Designing a minibinder for the vacuolar H+-transporting ATPase F subunit

The target is the vacuolar H+-transporting two-sector ATPase F subunit.

Target sequence: MERALVVGRDLFVDLWSLLGFEPIECPHPKAFGSIWNTLIEEDVSLVLLEERWFSQVPEIFKRRIEKMTRPSWVVLPSFSLPEEGGSFDG

Starting binder sequence: SGVAIAMLLAALARLRNFIANFAEAPPSERRARKRFVKRFLKEVNGEDEDDEDDEVEDEEVIRVLRPLLRQLSRFVAKAIAKLIAKANQ

Here is the predicted structure of the unmutated complex.
């Protein structure tokens, strides 16, 4: 059975979990090593990573990720409020 | 890989169904969507914990999620393009 994981700040992770992605708790990107073995489990096919959060992950893991063919690692932008949100908040 | 692309395409399909089938969603999913919207609005409006009511109307859930779904759709399209580009290297 193939698994898709998501890692990042709580709001990013929460939104993607609504879409069926499995959230992985790692609030501090410097602690990325503590979840590494979970992310590379045999049945994990895809890992979504929040860009701003991931930029703070130690470089050694970024280099490992670049060389891997499985799982697929996808860095996605953080959510932003649309510019028109100020007028439509209320 | 093709599996990852398929997972991202399934996510897109789920995104579109969020709005179209909101009333038909299981209660646990509807609660999760409301909880997310409540947290999102708190973050956008400033961190004011315990400020307002705990309930979010279904109409407001859709209103907040619709523009986020548009952003997510663009993110997923970008992700698929990256996976295809990587496979062609």
């Amino acid at each position: 059975m193939e698994r898709a994981l998501v890692v990042g700040r709580d709001l990013f992770v929460d939104l993607w979990s609504l879409l069926g992605f499995e959230p992985i708790e790692c609030p501090h990107p410097k602690a990325f090593g503590s979840i590494w073995n979970t992310l590379i489990e045999e049945d994990v096919s895809l890992v979504l990573l929040e860009e701003r959060w991931f930029s703070q992950v130690p470089e050694i893991f970024k280099r490992r990720i670049e060389k891997m063919t499985r799982p697929s690692w996808v860095v996605l932008p953080s959510f932003s409020l649309p510019e028109e949100g100020g007028s439509f908040d209320g | 890989s093709g599996v990852a692309i398929a997972m991202l395409l399934a996510a897109l399909a789920r995104l579109r169904n969020f709005i179209a089938n909101f009333a038909e969603a299981p209660p646990s999913e509807r609660r999760a969507r409301k909880r997310f919207v409540k947290r999102f609005l708190k973050e956008v409006n400033g961190e004011d914990e315990d400020d307002e009511d705990d309930e979010v109307e279904d109409e407001e859930v859709i209103r907040v999620l619709r523009p986020l779904l548009r952003q997510l759709s663009r993110f997923v399209a970008k992700a698929i393009a990256k996976l295809i580009a990587k496979a062609n290297q």

All structures and changes in binding described here are predicted, and none is measured.

1. The starting binder is the first template, meaning the best design so far, on which mutations are made. Its Arg39, in helix 2, forms salt bridges with target Asp10 and Asp14. If the binder carries p.Arg39Glu, does its predicted binding get stronger? No, it stays about the same, and the template is kept. Glu39 has no steady partner, and binder Arg33 loses target Leu18. These salt bridges apparently contribute little, since even reversing the charge is tolerated.

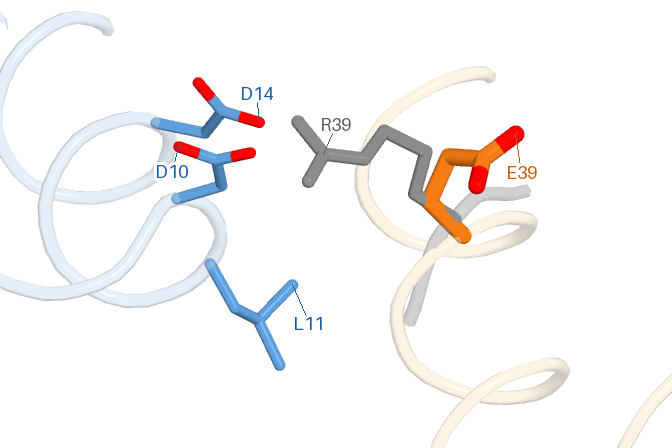
Close-up of p.Arg39Glu, with the old side chain gray, the new one orange, and target Asp10, Leu11 and Asp14 blue. The close-ups each come from a single predicted structure, whose polar contacts are dashed; the text follows the consensus of the predictions, so the two can differ.

2. Binder Leu8, in helix 1, rests against target Leu46, while binder Arg39 pairs with the target aspartates. Does p.Leu8Arg with p.Arg39His improve or worsen binding? It greatly worsens predicted binding, so the template stays. The binder can no longer be placed reliably on the target. Putting a charge against hydrophobic Leu46 is a plausible cause, though the two effects cannot be separated.

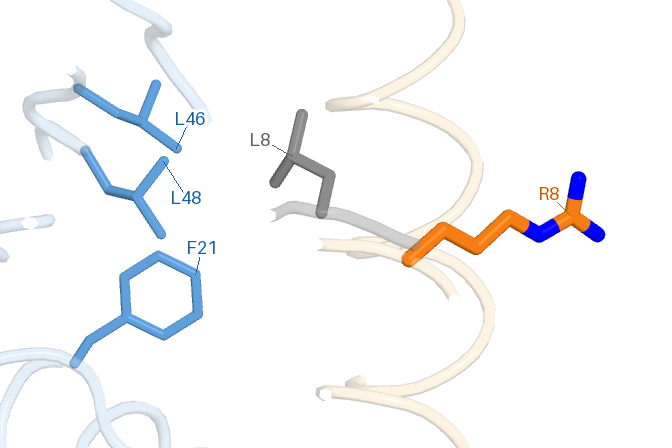
The site of p.Leu8Arg, with target Phe21, Leu46 and Leu48.

3. Consider p.Val3Ala, which trims a helix 1 residue touching target Glu2. Does it raise, lower or preserve binding? It preserves predicted binding, and the template is unchanged. Ala3 still reaches Glu2, suggesting that valine's extra methyl groups add little.

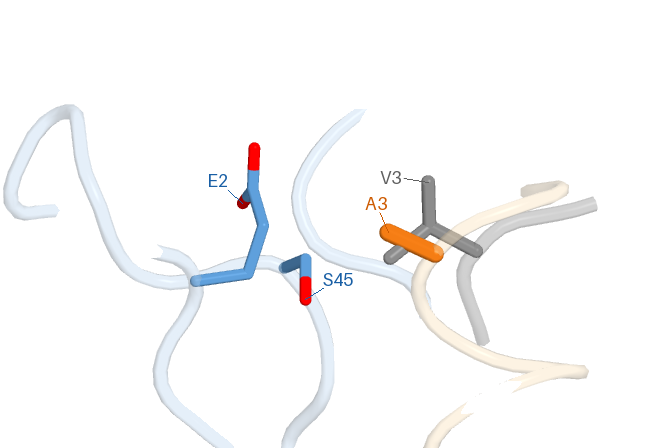
The mutation p.Val3Ala beside target Glu2 and Ser45.

4. Binder Met7 lies across target Glu2, Arg3, Ala4, Ser45 and Leu46, and binder Lys82, in helix 3, grazes target Val75. Is p.Met7Tyr with p.Lys82Ile an upgrade over the template? No, it is predicted to be a sideways move and is not adopted. Tyr7 touches target Glu2 and Ala4 and hydrogen-bonds to the Glu2 backbone, while Ile82 makes no lasting contact. The hydrogen bond may offset the lost methionine packing.

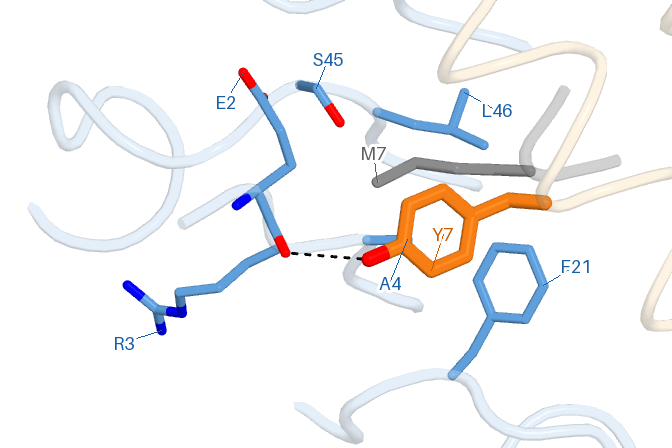
A view of p.Met7Tyr with target Glu2, Arg3, Ala4, Phe21, Ser45 and Leu46.

5. Binder Phe36 covers Leu11, Asp14, Leu15 and Leu18 on a target helix, and binder Ala79 meets target Val74. With p.Phe36Leu and p.Ala79Asn, would binding get stronger? No, it is predicted to weaken sharply, and both are dropped. Leu36 keeps only target Leu15 and Leu18, Asn79 scarcely reaches Val74, and binder Leu83 loses Val74. Reduced coverage of the helix and a polar amide facing a hydrophobic strand could both contribute.

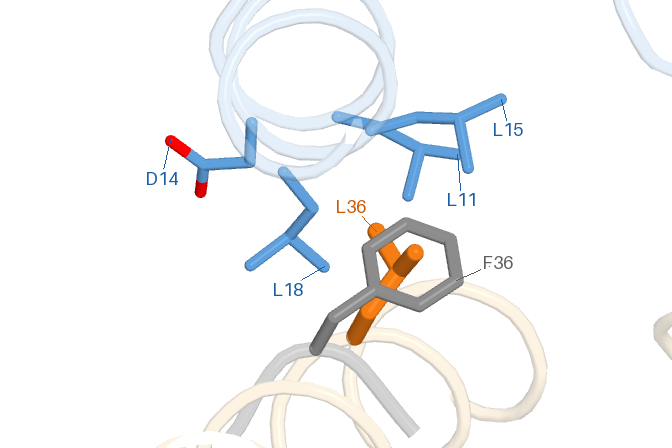
The site of p.Phe36Leu, with target Leu11, Asp14, Leu15 and Leu18.

6. Binder Gln71, in helix 3, hydrogen-bonds to the backbone of target Ser80. Does p.Gln71Asn improve or worsen binding? Neither; the prediction looks neutral, and the template keeps glutamine. The shorter Asn71 loses the bond and finds no steady replacement. A hydrogen bond to a loop may be worth little when water can satisfy the same groups.

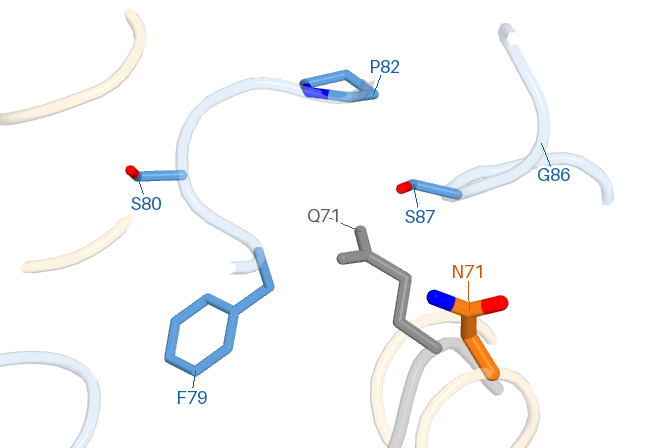
Close-up of p.Gln71Asn with target Phe79, Ser80 and Pro82.

7. Consider p.Arg39Lys with p.Pro67Met, where the arginine bridges to target Asp10 and Asp14 and the helix 3 proline only brushes target Pro82. Does the pair raise, lower or preserve binding? It greatly raises predicted binding, and both mutations enter the template. Lys39 keeps the salt bridges and adds packing against target Leu11, while Met67 lies against target Leu81 and Pro82. Binder Leu8 and Ala11 also gain target Trp16. Added hydrophobic contact and removal of a helix-straining proline are plausible reasons, but neither mutation can be credited alone.

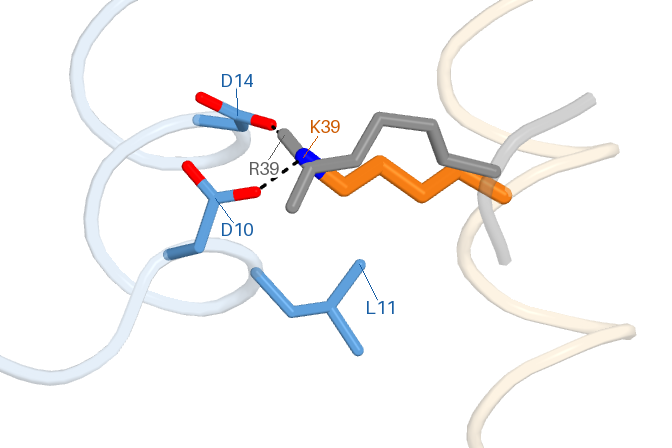
The mutation p.Arg39Lys beside target Asp10, Leu11 and Asp14.

8. In binder helix 2, Ala32 lightly touches target Leu18, and Leu41 grazes target Leu81. Is p.Ala32Gly with p.Leu41Ile an upgrade? No, it is a predicted downgrade, so the template stands. Gly32 has no steady contact, Ile41 remains marginal, and binder Phe36 loses target Leu18. Glycine and beta-branched isoleucine favor helices less than the residues they replace, which may loosen helix 2.

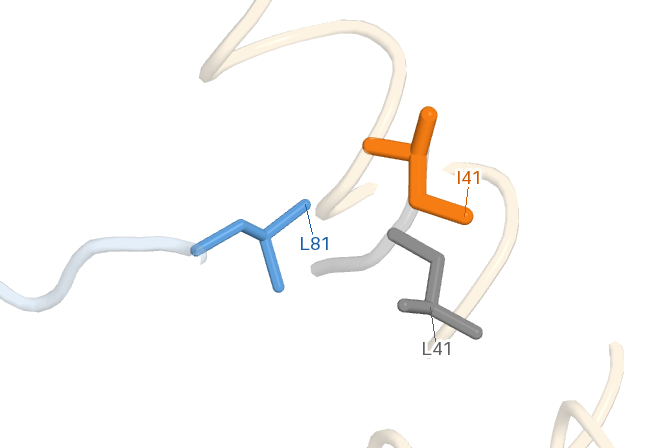
A view of p.Leu41Ile with target Leu81.

9. Binder Leu8 sits against target Trp16 and Leu46, and binder Phe36 spans target Leu11, Asp14, Leu15 and Leu18. If the binder carries p.Leu8Glu and p.Phe36Tyr, does binding strengthen? No, modelled binding becomes far weaker, and neither is kept. Tyr36 retains the same partners, but Glu8 loses its contacts and the binder shifts. This suggests that the hydrophobic patch rejects a carboxylate, although a cost from the tyrosine hydroxyl cannot be excluded.

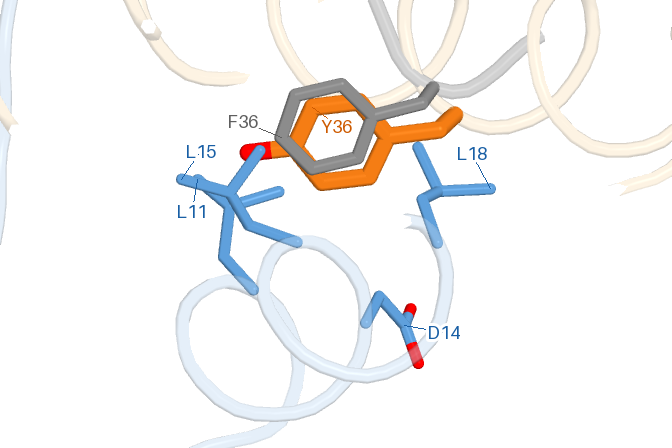
Close-up of p.Phe36Tyr with target Leu11, Asp14, Leu15 and Leu18.

10. Binder Ala11 nestles against target Trp16 and Leu19, and binder Leu83 against target Val74. Does p.Ala11Val with p.Leu83Ile improve or worsen binding? It makes predicted binding much worse and is set aside. Val11 touches target Trp16 and Phe21, Ile83 loses Val74, and contacts near the start of helix 1 disappear. Both replacements are hydrophobic, so the likely problem is shape, as each branches close to the backbone.

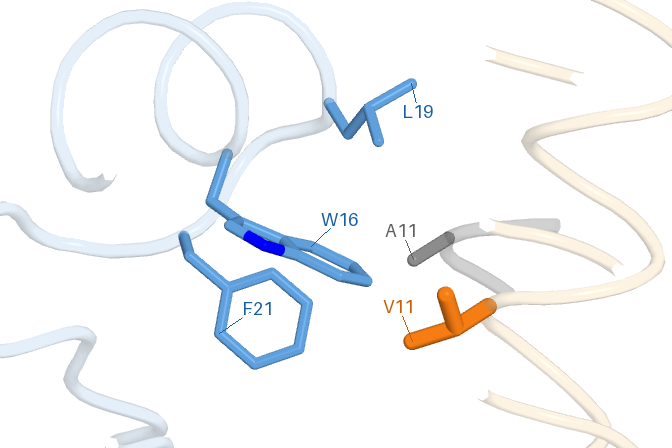
The site of p.Ala11Val, with target Trp16, Leu19 and Phe21.

11. Consider p.Val44Ala, at a helix 2 position that meets target Leu81. Does it raise, lower or preserve binding? Computed binding is preserved, and the template retains valine. Ala44 still touches Leu81, so a methyl group seems sufficient against this part of the target loop.

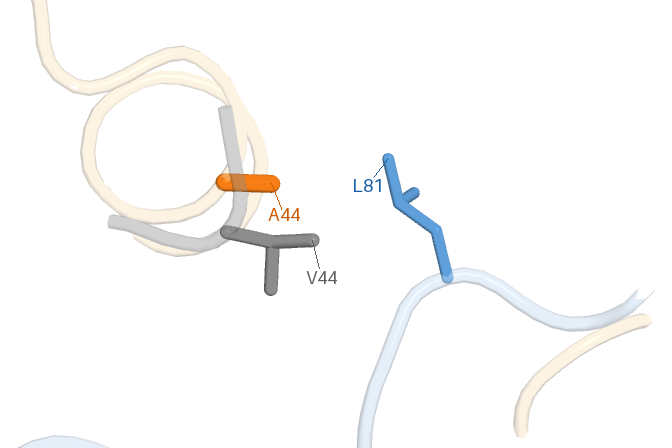
The mutation p.Val44Ala beside target Leu81.

12. Binder Ala4 contacts target Leu46, and binder Glu43 leans on target Leu11. Is p.Ala4Leu with p.Glu43Trp an upgrade over the template? No, it is a large predicted downgrade and is discarded. No dependable bound arrangement emerges, so there are no new contacts to explain the result. Both side chains grow, and either might crowd the interface.

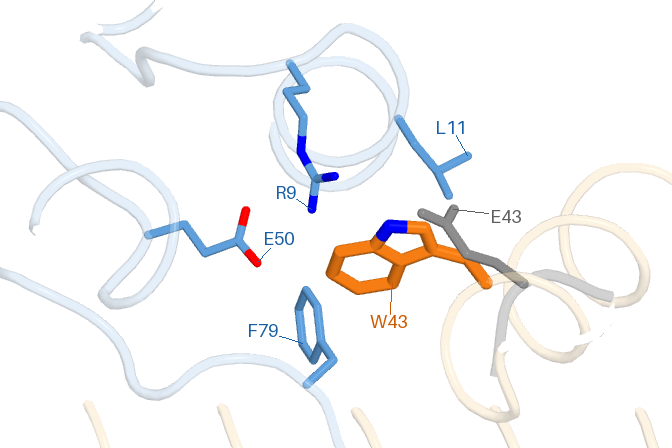
A view of p.Glu43Trp with target Arg9, Leu11, Glu50 and Phe79.

13. Binder Met7 reaches target Glu2, Arg3, Ala4, Ser45 and Leu46, while its neighbor Leu8 contacts target Trp16 and Leu46. Would p.Met7Ile with p.Leu8Tyr strengthen binding? No, binding is expected to weaken greatly, and the template stays. The binder moves, bringing Ile7 onto target Trp16, Leu46, Leu48 and Val74, and Tyr8 onto target Leu76 and Pro77. Binder Val3 and Ala4 lose their usual partners. The new shapes probably do not fit where helix 1 normally sits.

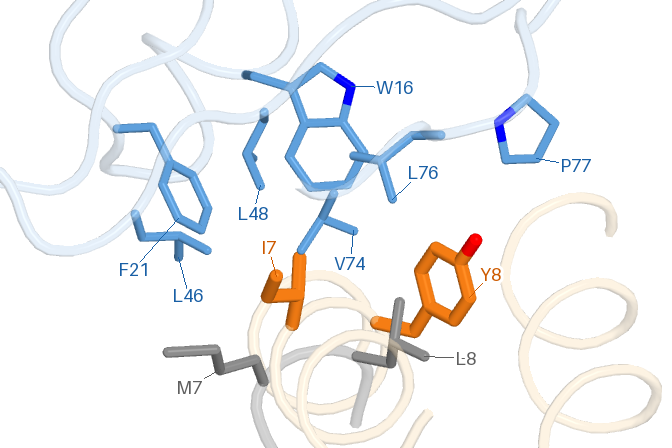
The mutations p.Met7Ile and p.Leu8Tyr, with the old binder laid onto the new pose, near target Trp16, Leu46, Leu48, Val74, Leu76 and Pro77.

14. Binder Ala4 touches target Leu46, and binder Gln71 contacts target Phe79 and the Ser80 backbone. Does p.Ala4Arg with p.Gln71Asn improve or worsen binding? It worsens predicted binding and is not carried forward. Arg4 hydrogen-bonds to target Ser72 and the Ser45 backbone but comes close to target Arg70, while Asn71 disengages. Repulsion between the arginines may outweigh the new bonds. Although p.Gln71Asn is neutral in design 6, that result comes from a different template.

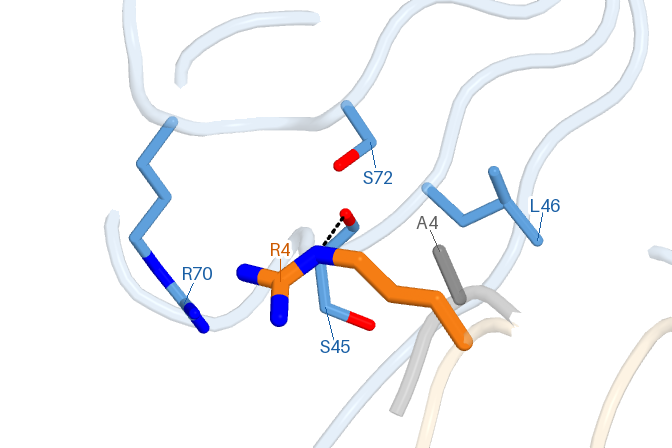
Close-up of p.Ala4Arg with target Ser45, Leu46, Arg70 and Ser72.

15. Consider p.Leu15Gln with p.Phe75His, where the helix 1 leucine meets target Leu19 and the helix 3 phenylalanine meets target Pro77 and Phe79. Does the pair raise, lower or preserve binding? It lowers predicted binding steeply, leaving the template unchanged. Gln15 still touches Leu19, His75 keeps only Pro77, and binder Ala11 loses target Trp16 and Leu19. A polar amide may unsettle helix 1 on this hydrophobic surface, though the histidine could also contribute.

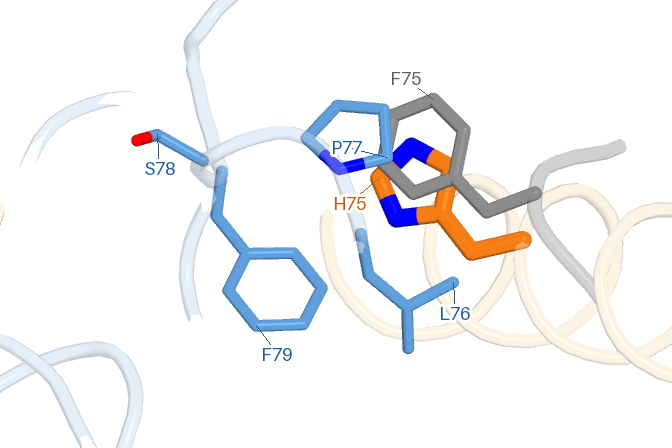
The site of p.Phe75His, with target Leu76, Pro77, Ser78 and Phe79.

16. Binder Arg70, in helix 3, has no consistent contact with the target. Is p.Arg70Ala an upgrade? No, it is a computed downgrade, so arginine remains. Ala70 has no steady partner either, and the binder even gains some packing elsewhere. The contacts do not explain this loss.

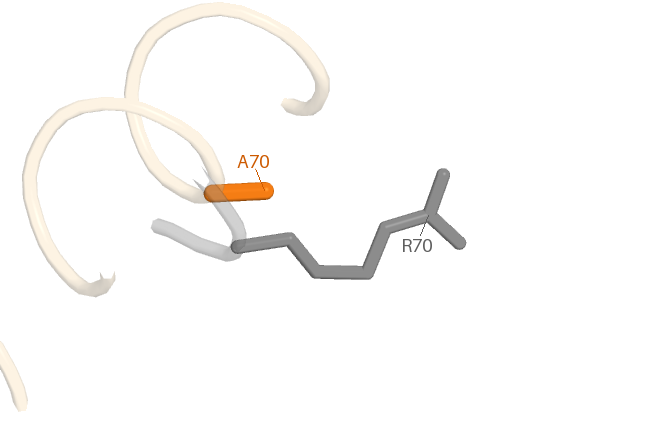
Close-up of p.Arg70Ala, with no target residue near enough to be drawn.

17. Binder Phe75 rests on Pro77 and Phe79 in a target loop. If the binder carries p.Phe75Ser, does binding get stronger? Yes, it is predicted to strengthen, and this design becomes the template. Ser75 keeps only Pro77, but binder Leu68 gains target Leu15 and binder Val76 gains target Trp16, while binder Phe40 loses target Ser80. Removing the ring may let helix 3 settle better against the target helix. The histidine in design 15 retains a ring and comes with a second mutation, so that result is compatible with this reading.

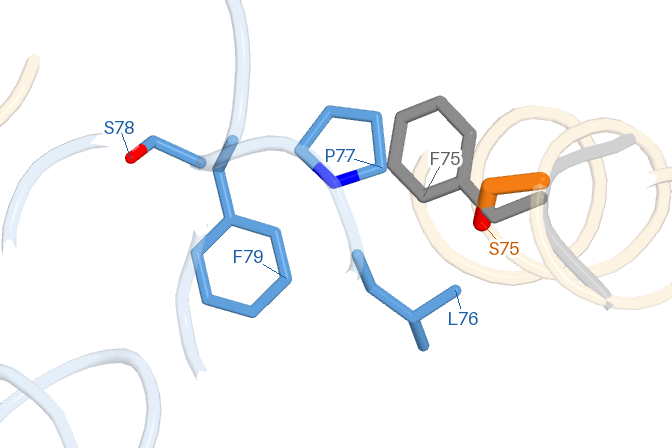
The mutation p.Phe75Ser beside target Leu76, Pro77, Ser78 and Phe79.

18. Binder Met7 stretches over target Glu2, Arg3, Ala4, Ser45 and Leu46, and binder Arg14 both touches target Leu19 and hydrogen-bonds to its backbone. Does p.Met7Ser with p.Arg14Phe improve or worsen binding? It severely worsens modelled binding, and both are dropped. Ser7 only skims target Ala4, Phe21 and Leu46, while Phe14 meets Leu19 without the hydrogen bond. Lost methionine packing and the missing bond could each account for part of the decline.

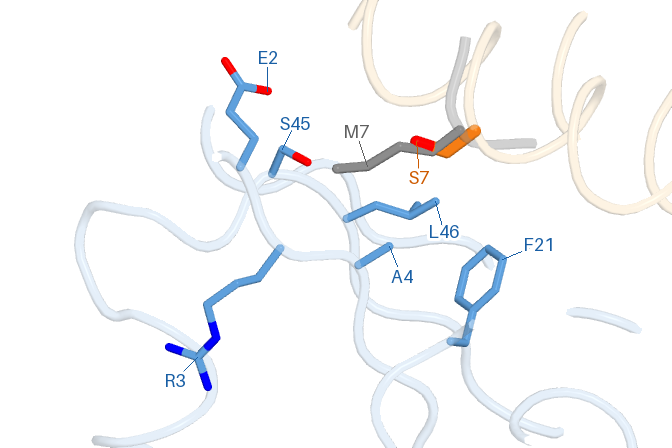
A view of p.Met7Ser with target Glu2, Arg3, Ala4, Phe21, Ser45 and Leu46.

19. Consider p.Leu8Lys with p.Arg14Tyr, replacing the leucine against target Trp16 and Leu46 and the arginine bonded to target Leu19. Does the pair raise, lower or preserve binding? It greatly lowers predicted binding, and the template is kept. The binder shifts, Lys8 finds no stable partner, and Tyr14 merely brushes target Phe21. As in designs 2 and 9, a charge at binder position 8 is a likely liability, though it is never tested alone.

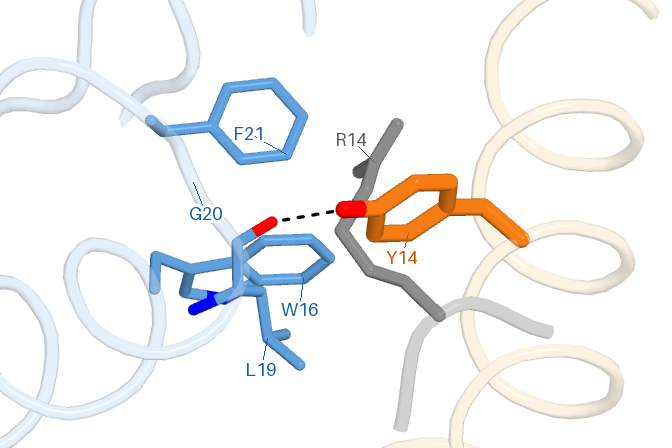
The mutation p.Arg14Tyr, with the old binder laid onto the new pose, near target Trp16, Leu19, Gly20 and Phe21.

The best overall is design 17, which carries p.Arg39Lys, p.Pro67Met and p.Phe75Ser. It is predicted to bind far better than the starting binder, and its interface is modelled with confidence.

Final binder sequence: SGVAIAMLLAALARLRNFIANFAEAPPSERRARKRFVKKFLKEVNGEDEDDEDDEVEDEEVIRVLRMLLRQLSRSVAKAIAKLIAKANQ

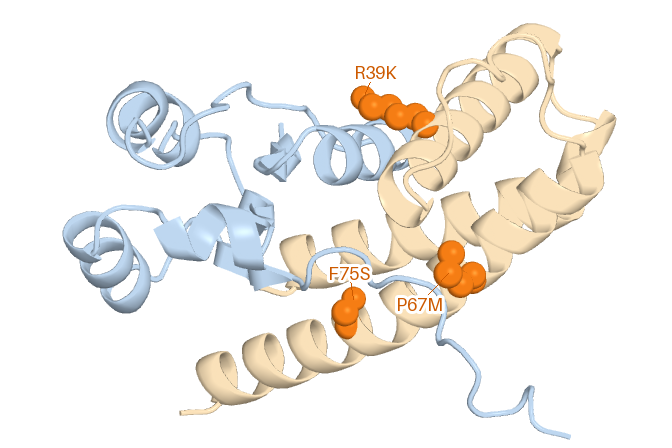
The whole final complex, with the target pale blue, the binder pale orange, and side chains that differ from the start as orange spheres.

The predictions favor a binder that covers the target's hydrophobic helix face (Leu11, Leu15, Trp16, Leu18 and Leu19) and its strand residues Leu46 and Val74. On binder helix 1, that means small Ala4 and Ala11, long Met7, leucines at 8 and 15, and Arg14 reaching the target backbone. Aromatic Phe36 and Phe40 on helix 2 and aliphatic Leu68, Leu72, Val76 and Leu83 on helix 3 extend this surface. These preferences rest on modelled contacts and paired mutations, so individual contributions remain uncertain.

The predictions also favor binder Lys39 and Met67 as a pair, although Met67 is not among the final design's steady contacts. Single mutations favor serine over phenylalanine at binder position 75 and arginine over alanine at 70. Binder positions 3 and 44 tolerate alanine, and the polar bonds from 39 and 71 appear dispensable in the starting binder. The changes to avoid, on these predictions, are charge or an aromatic ring at binder position 8, extra bulk at 4 and 11, aromatics at 14, polar replacements at 15 and 79, and shrinking 7 or 36.